Editing a minibinder against a bacterial DUF3240 domain-containing protein

The target is a bacterial DUF3240 domain-containing protein: MNTEMNAPHDEQGAEWIRLNLVFPPALEDAVTGTLMTDITLPGFTLLHAEGHSSDFTHASIREQVRGRIDRRVLWVVIERERVDSLLAALRQRIASNDVRWWMEPVMAMGRLV

The starting design is a 79-residue minibinder: MVRRLAEGIYRTENVRVRSPRTGAVLRASAIFFLSEDGDLDYILIALNADDEEDAELLRRAVREIARELVREVREAAAR

The two are predicted to dock like this:
């Protein structure tokens, strides 16, 4: 009965991952509002970031100055099995493909004390 | 040097250049976002330069890596 391994699994078989979302500032309220609607979600971290266009993205219909764009980076640590429902909830509020995402496994987690 | 995190999302770590102003080693890491067509969409850069000239050196190094990445992705798709 002792399952104190540092693996992300618990007694329910859950895996923990960090979900990463990157999106433009215009979508911030929609993304954070969706996350806040689900009261069972752990908190999230929101970072303000500067994105840089490369020389390769020269041909935008909107005249693009090579340089800087604003982006938001959001981190949330959740059970892997909840990712699909979270992404589905986001898709219901956001029809844009400007939201990029990926997940990374959490090897171990806890409170220091 | 460049690791794939997911479809169209790549990371490089420990990009290093030497500051001609101070001689110090400057560092950056970056995440590259590519479009479905393999074009570079944008780059997120984390860097440790306090000076704008030094920061631009790091950004240029990152952009060179981005150009190579896009070239490699396009070559793989064309094959």

Every structure and every judgment about binding here comes from computation, and none has been measured.

The first variant puts phenylalanine in place of the binder's Leu5, histidine in place of Phe33 and glycine in place of Val70. Leu5 and Phe33 both lie against target Trp102, Phe33 also meets target Val22 and Arg100, and Val70 has no steady partner. Predicted affinity decreases sharply, and no reliable complex emerges. A more polar ring may suit this patch poorly, or glycine may weaken the binder's helix.

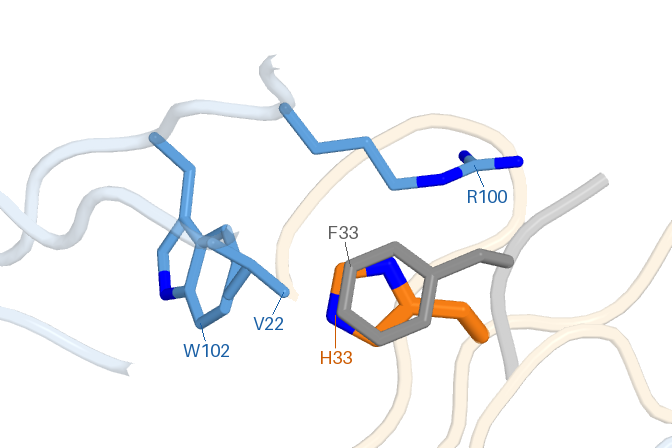
Histidine (orange) in place of Phe33 (gray), with target Val22, Arg100 and Trp102 in blue. These views use one predicted model apiece and draw its polar contacts as dashes; the text follows the consensus of the predictions, so the two can differ.

The starting sequence remains the working design and receives phenylalanine in place of Tyr42 and glutamine in place of Glu52. Tyr42 touches target Val22, Ile69 and Arg71, while Glu52 forms a salt bridge with target Arg68. Predicted affinity is essentially unchanged, and neither edit is kept. Phe42 retains the same neighbours and Gln52 loses the bridge, suggesting that neither the tyrosine hydroxyl nor that charge pair is essential.

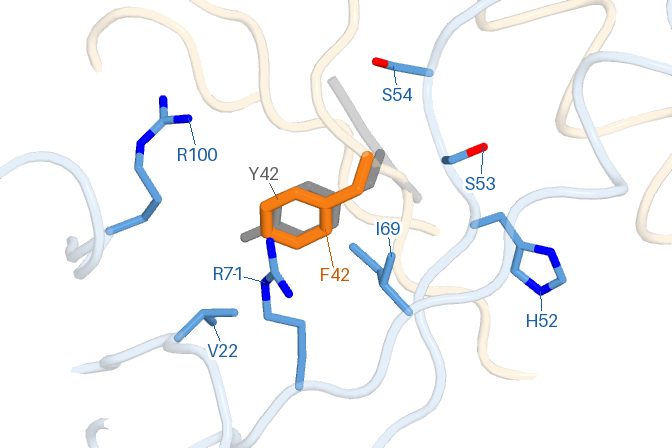
Phenylalanine in place of Tyr42, with target Val22, Ile69 and Arg71.

Next come tyrosine in place of Ile9, which rests on target Arg100 and Trp102, and tyrosine in place of Arg67, which rests on target Phe56. Predicted affinity decreases. The binder's placement becomes uncertain, so contacts cannot show which ring is responsible.

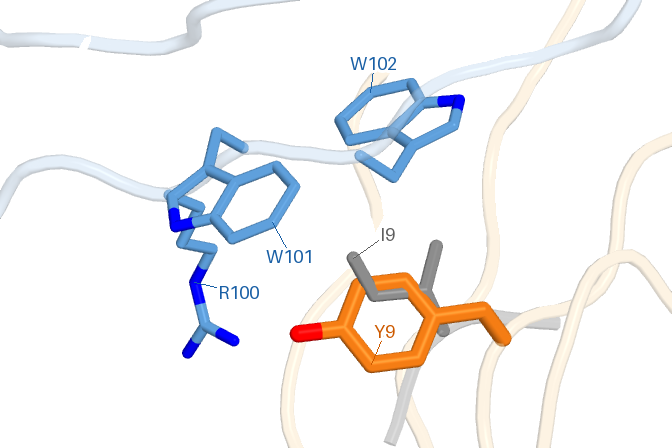
Tyrosine in place of Ile9, with target Arg100, Trp101 and Trp102.

Another variant has threonine in place of Asp41, phenylalanine in place of Ile45 and lysine in place of Glu52. Asp41 grazes target Ser53 and Arg100, Ile45 meets target His52, and Glu52 pairs with target Arg68. The result is a large decrease in predicted affinity. No dependable binding arrangement remains, although repulsion between lysine and that arginine is one plausible cause.

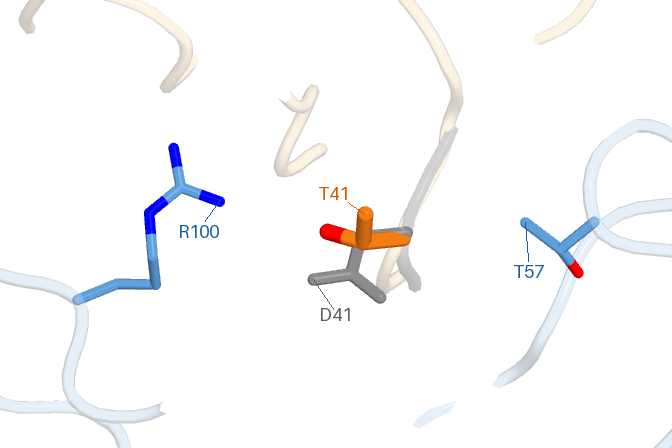
Threonine in place of Asp41, overlaid on the earlier design's pose, with target Thr57 and Arg100.

Four edits are then combined: isoleucine in place of Phe33, phenylalanine in place of both Leu40 and Leu44, and leucine in place of Ile43. On the target, Phe33 touches Val22, Arg100 and Trp102, Leu40 touches Ser54 and Phe56, and Leu44 touches Val22 and Arg71. Ile43 shares a backbone hydrogen bond with target His52. Predicted affinity decreases, leaving the complex poorly defined. All four positions stay hydrophobic, so shape may be the difficulty.

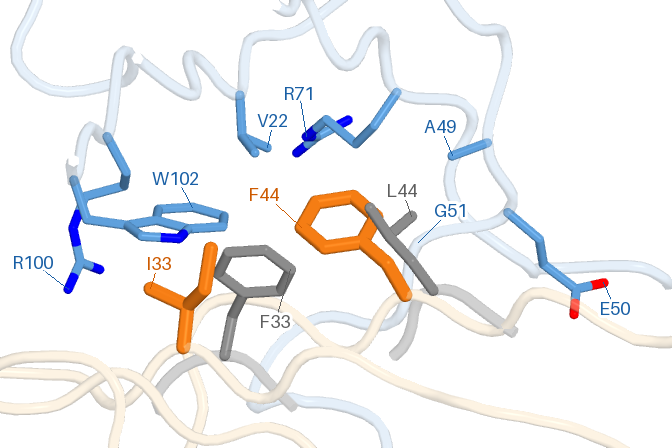
Phenylalanine in place of Leu44 and isoleucine in place of Phe33, with target Val22, Arg71 and Trp102.

The next variant carries glutamate in place of Asp41, near target Ser53 and Arg100, and lysine in place of Tyr42, which lies against target Val22, Ile69 and Arg71. This pair decreases predicted affinity. Its contacts cannot be assigned with confidence, but lysine would bring positive charge to a surface already bearing arginines.

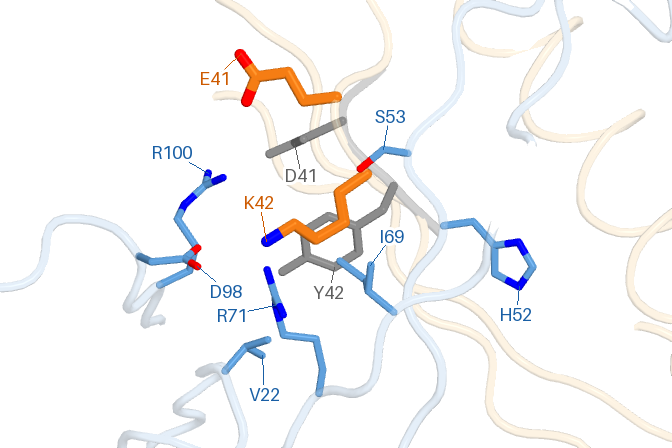
Lysine in place of Tyr42 and glutamate in place of Asp41, with target Arg71, Asp98 and Arg100.

Aspartate in place of Leu5 is tried with phenylalanine in place of Glu52 and serine in place of Arg59. The original residues contact target Trp102, Arg68 and His52, respectively, and Arg59 also sits near the like charge of Arg68. Predicted affinity decreases steeply, with no trustworthy placement. Any relief from repulsion is apparently outweighed by disturbing several contacts together.

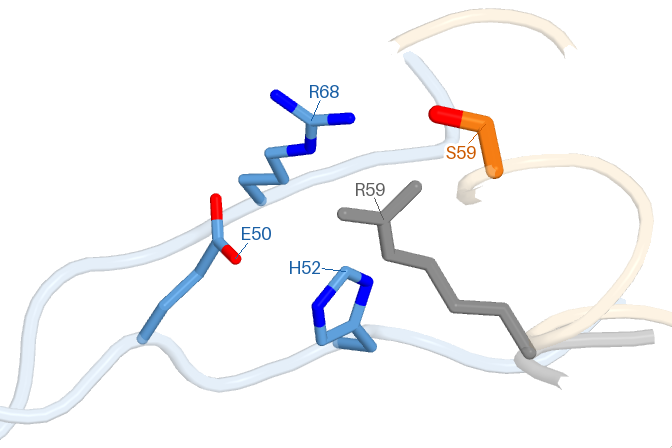
Serine in place of Arg59, overlaid on the earlier design's pose, with target Glu50, His52 and Arg68.

Now the starting sequence takes leucine in place of Ile9 and phenylalanine in place of Ala46. Ile9 touches target Arg100 and Trp102, whereas Ala46 makes no lasting contact. Predicted affinity increases greatly, and this becomes the working design. Leu9 keeps the Trp102 contact, while Phe46 reaches target Leu47, Ala49 and Val73. Covering that hydrophobic patch is a likely benefit, though the edits are not tested separately. Elsewhere, binder Asp41 gains a salt bridge to target Arg100, and binder Gly8 loses its hydrogen bond to that residue.

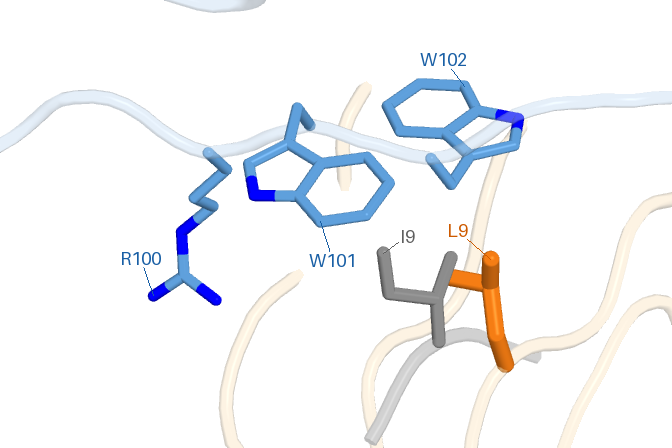
Leucine in place of Ile9, with target Arg100, Trp101 and Trp102.

Onto this design go alanine in place of Asp41, methionine in place of Leu44 and leucine in place of Ala66. Asp41 pairs with target Arg100, Leu44 nestles among target Val22, Ala49, Arg71 and Val73, and Ala66 has no regular partner. Predicted affinity decreases markedly, and the binding mode is unresolved. Alanine cannot make the salt bridge, and flexible methionine may fit less snugly than leucine.

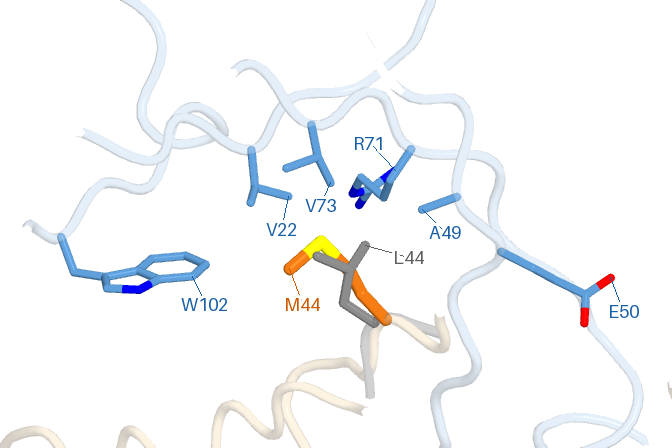
Methionine in place of Leu44, with target Val22, Ala49, Arg71 and Val73.

The following variant has alanine in place of Phe33, histidine in place of Tyr42, histidine in place of the binder's Leu47 and asparagine in place of Arg63. Phe33 covers target Arg100 and Trp102, and Tyr42 now meets target Gly51, His52 and Arg100. Leu47 brushes target Glu50, while Arg63 hydrogen-bonds to target His52. A large decrease in predicted affinity follows, without a credible complex. Removing the Phe33 ring could leave a gap, but the other edits may contribute.

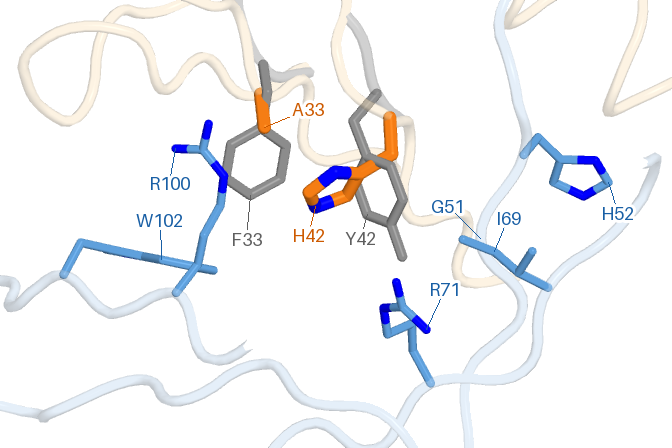
Histidine in place of Tyr42 and alanine in place of Phe33, with target His52, Arg100 and Trp102.

Another combination puts phenylalanine in place of both Leu44 and Ala66, histidine in place of Ile45 and leucine in place of Arg63. Leu44 occupies the patch around target Val22 and Val73, Ile45 bonds to the backbone of target Glu50, and both Ile45 and Arg63 contact target His52. Ala66 lacks a steady contact. Predicted affinity decreases. Phe44 only skims target Ala49 and Glu50, and the other new residues make no stable contact, suggesting that the binder's strand has been displaced.

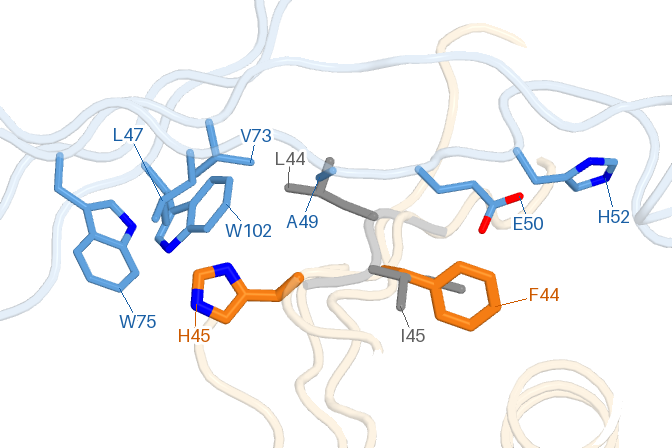
Phenylalanine in place of Leu44 and histidine in place of Ile45, with target Ala49, Glu50 and His52.

Valine in place of Ile31 is next joined by glutamate in place of Tyr42 and alanine in place of Arg63. Ile31 touches target Trp102, Tyr42 lies against target Gly51, His52 and Arg100, and Arg63 bonds to that same histidine. Predicted affinity increases, and all three edits enter the working design. Val31 stays on Trp102, Glu42 forms salt bridges with target Arg71 and Arg100, and Ala63 meets target Phe56, as do binder Ile45, Arg59 and Val62. Both charge pairing and closer helix packing could explain the gain.

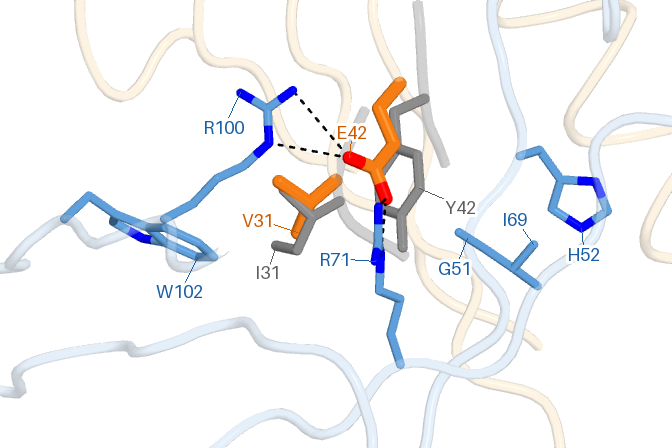
Glutamate in place of Tyr42 and valine in place of Ile31, with target Arg71, Arg100 and Trp102.

The next edits are phenylalanine in place of Leu9, tyrosine in place of Phe46 and lysine in place of Glu52. Leu9 touches target Trp102, Phe46 covers target Leu47, Ala49 and Val73, and Glu52 pairs with target Arg68. Predicted affinity decreases substantially. Both rings preserve the earlier contacts, and Tyr46 adds target Trp75, but the salt bridge disappears. Since glutamine was tolerated at binder position 52, charge reversal or the fit of the new rings is a likelier cause than the missing bridge alone.

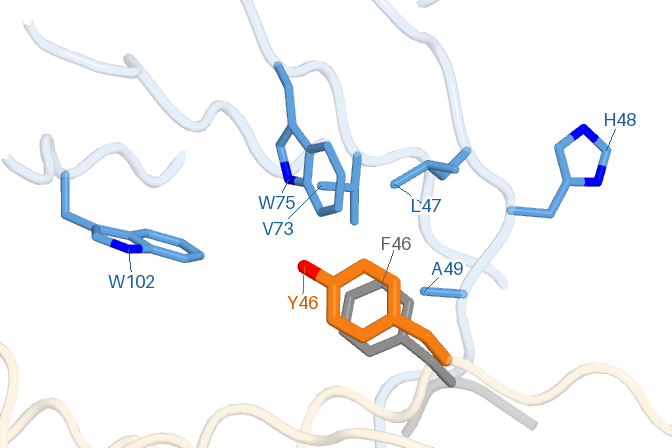
Tyrosine in place of Phe46, with target Leu47, Ala49, Val73 and Trp75.

A further variant uses valine in place of Leu9, beside target Trp102, and histidine in place of Ala63, beside target Phe56. Here predicted affinity decreases. Val9 still reaches Trp102, and His63 hydrogen-bonds to target His52 and touches target Val65. However, binder Ile43 and Ile45 leave Phe56, and binder Asp41 loses its salt bridge, so the losses may outweigh the new contacts.

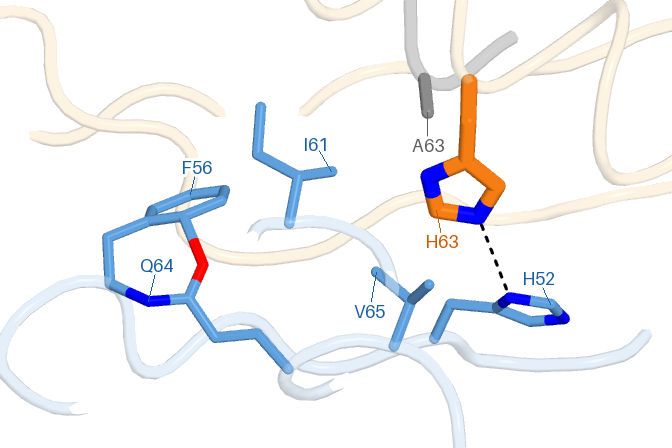
Histidine in place of Ala63, with target His52, Phe56 and Val65.

Lysine in place of Leu5 comes with phenylalanine in place of Asp41 and valine in place of Ile43. Leu5 grazes target Trp102 and Glu104, Asp41 pairs with target Arg100, and Ile43 contacts target His52 and Phe56. Predicted affinity decreases sharply. Val43 keeps its partners, but Lys5 has none and Phe41 makes only glancing contact. Binder Leu9 also leaves Trp102, and binder Arg11 loses its salt bridge to Glu104. The lost charge pairs and shifted strand may both matter.

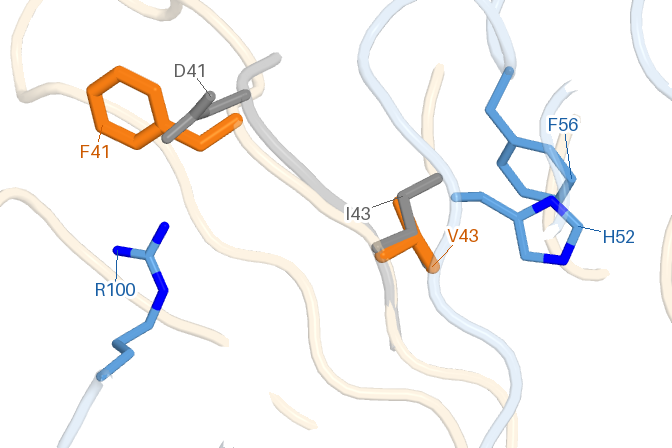
Valine in place of Ile43 and phenylalanine in place of Asp41, with target His52, Phe56 and Arg100.

Asparagine in place of Phe33, which covers target Arg100 and Trp102, is paired with methionine in place of binder Leu47, which brushes target Glu50. There is a large decrease in predicted affinity. Met47 remains peripheral, while Asn33 keeps Arg100 but loses Trp102. Lost aromatic packing is the likeliest explanation, consistent with the earlier variants that removed this ring.

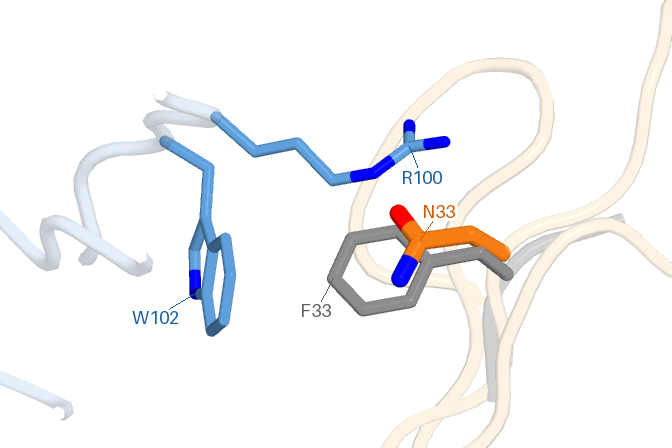
Asparagine in place of Phe33, with target Arg100 and Trp102.

The working design then receives glutamate in place of Arg3, isoleucine in place of Val25, leucine in place of Ile45 and histidine in place of Ala63. Arg3 and Val25 have no steady target partners. Ile45 bonds to the backbone of target Glu50 and touches target His52 and Phe56, and Ala63 also touches Phe56. Predicted affinity increases, and all four edits are kept. Glu3 and Ile25 stay out of contact, Leu45 retains only the backbone bond, and His63 hydrogen-bonds to His52. Binder Leu40, Glu42 and Leu44 gain contacts with target Phe56, Gly51 and Ala49, respectively, perhaps seating the strand better. His63 also appeared in a losing variant, so it cannot take the credit alone.

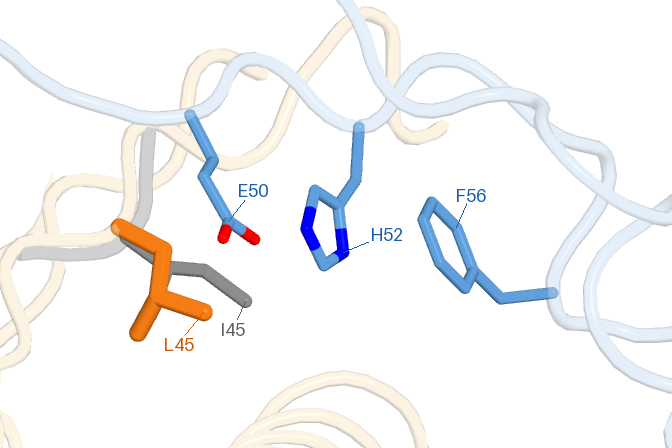
Leucine in place of Ile45, with target Glu50, His52 and Phe56.

From there, a variant puts aspartate in place of Leu5, tyrosine in place of Asp41 and leucine in place of Phe46. Leu5 skims target Trp102 and Glu104, Asp41 now only grazes target His52, Ser53 and Arg100, and Phe46 covers target Leu47, Ala49 and Val73. Predicted affinity decreases greatly. Asp5 sits against the like-charged Glu104, Tyr41 makes little contact, and Leu46 no longer reaches Val73. Repulsion and reduced hydrophobic coverage probably both contribute.

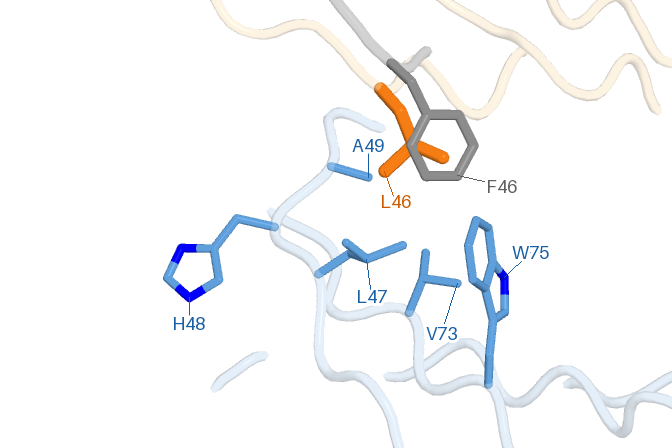
Leucine in place of Phe46, with target Leu47, Ala49 and Val73.

The best design overall therefore carries Glu3, Leu9, Ile25, Val31, Glu42, Leu45, Phe46 and His63. Its interface is confidently modelled, and its predicted affinity is far above that of the start.

Its sequence is: MVERLAEGLYRTENVRVRSPRTGAILRASAVFFLSEDGDLDEILLFLNADDEEDAELLRRAVHEIARELVREVREAAAR

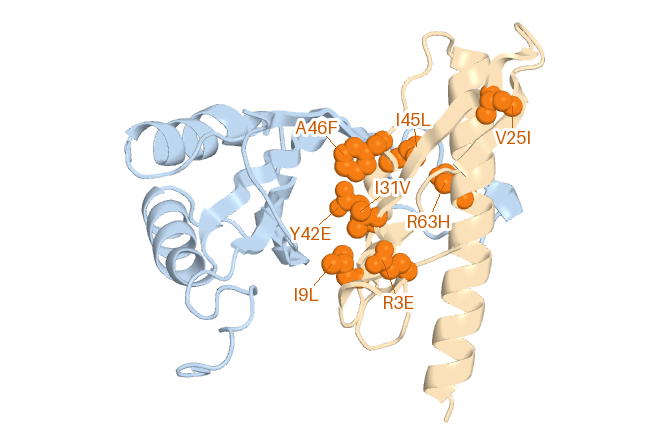
The final complex, with the target pale blue, the binder pale orange and side chains that differ from the start as orange spheres.

The predictions favor a binder strand whose positions 43 and 45 make backbone hydrogen bonds with target His52 and Glu50. Along that strand, they favor glutamate at 42 between target Arg71 and Arg100, leucine at 44 against target Val22 and Val73, and phenylalanine at 46 over target Leu47, Ala49 and Val73. Target Trp102 is best covered by binder Phe33 together with aliphatic residues at 9 and 31. Around this core, binder Leu40 and Ile43 meet target Phe56, binder His63 bonds to target His52, and binder Arg11, Glu52 and Arg59 pair with target Glu104, Arg68 and Glu50, respectively.

In the binder, the predictions disfavor replacing Phe33, Leu44, Phe46 or Asp41, although the light final contacts of Asp41 do not explain its apparent importance. They also disfavor lysine at 42 or 52, a charge at 5 and an aromatic ring at 9. Because every variant combines edits, these preferences are inferences, firmest where several variants agree.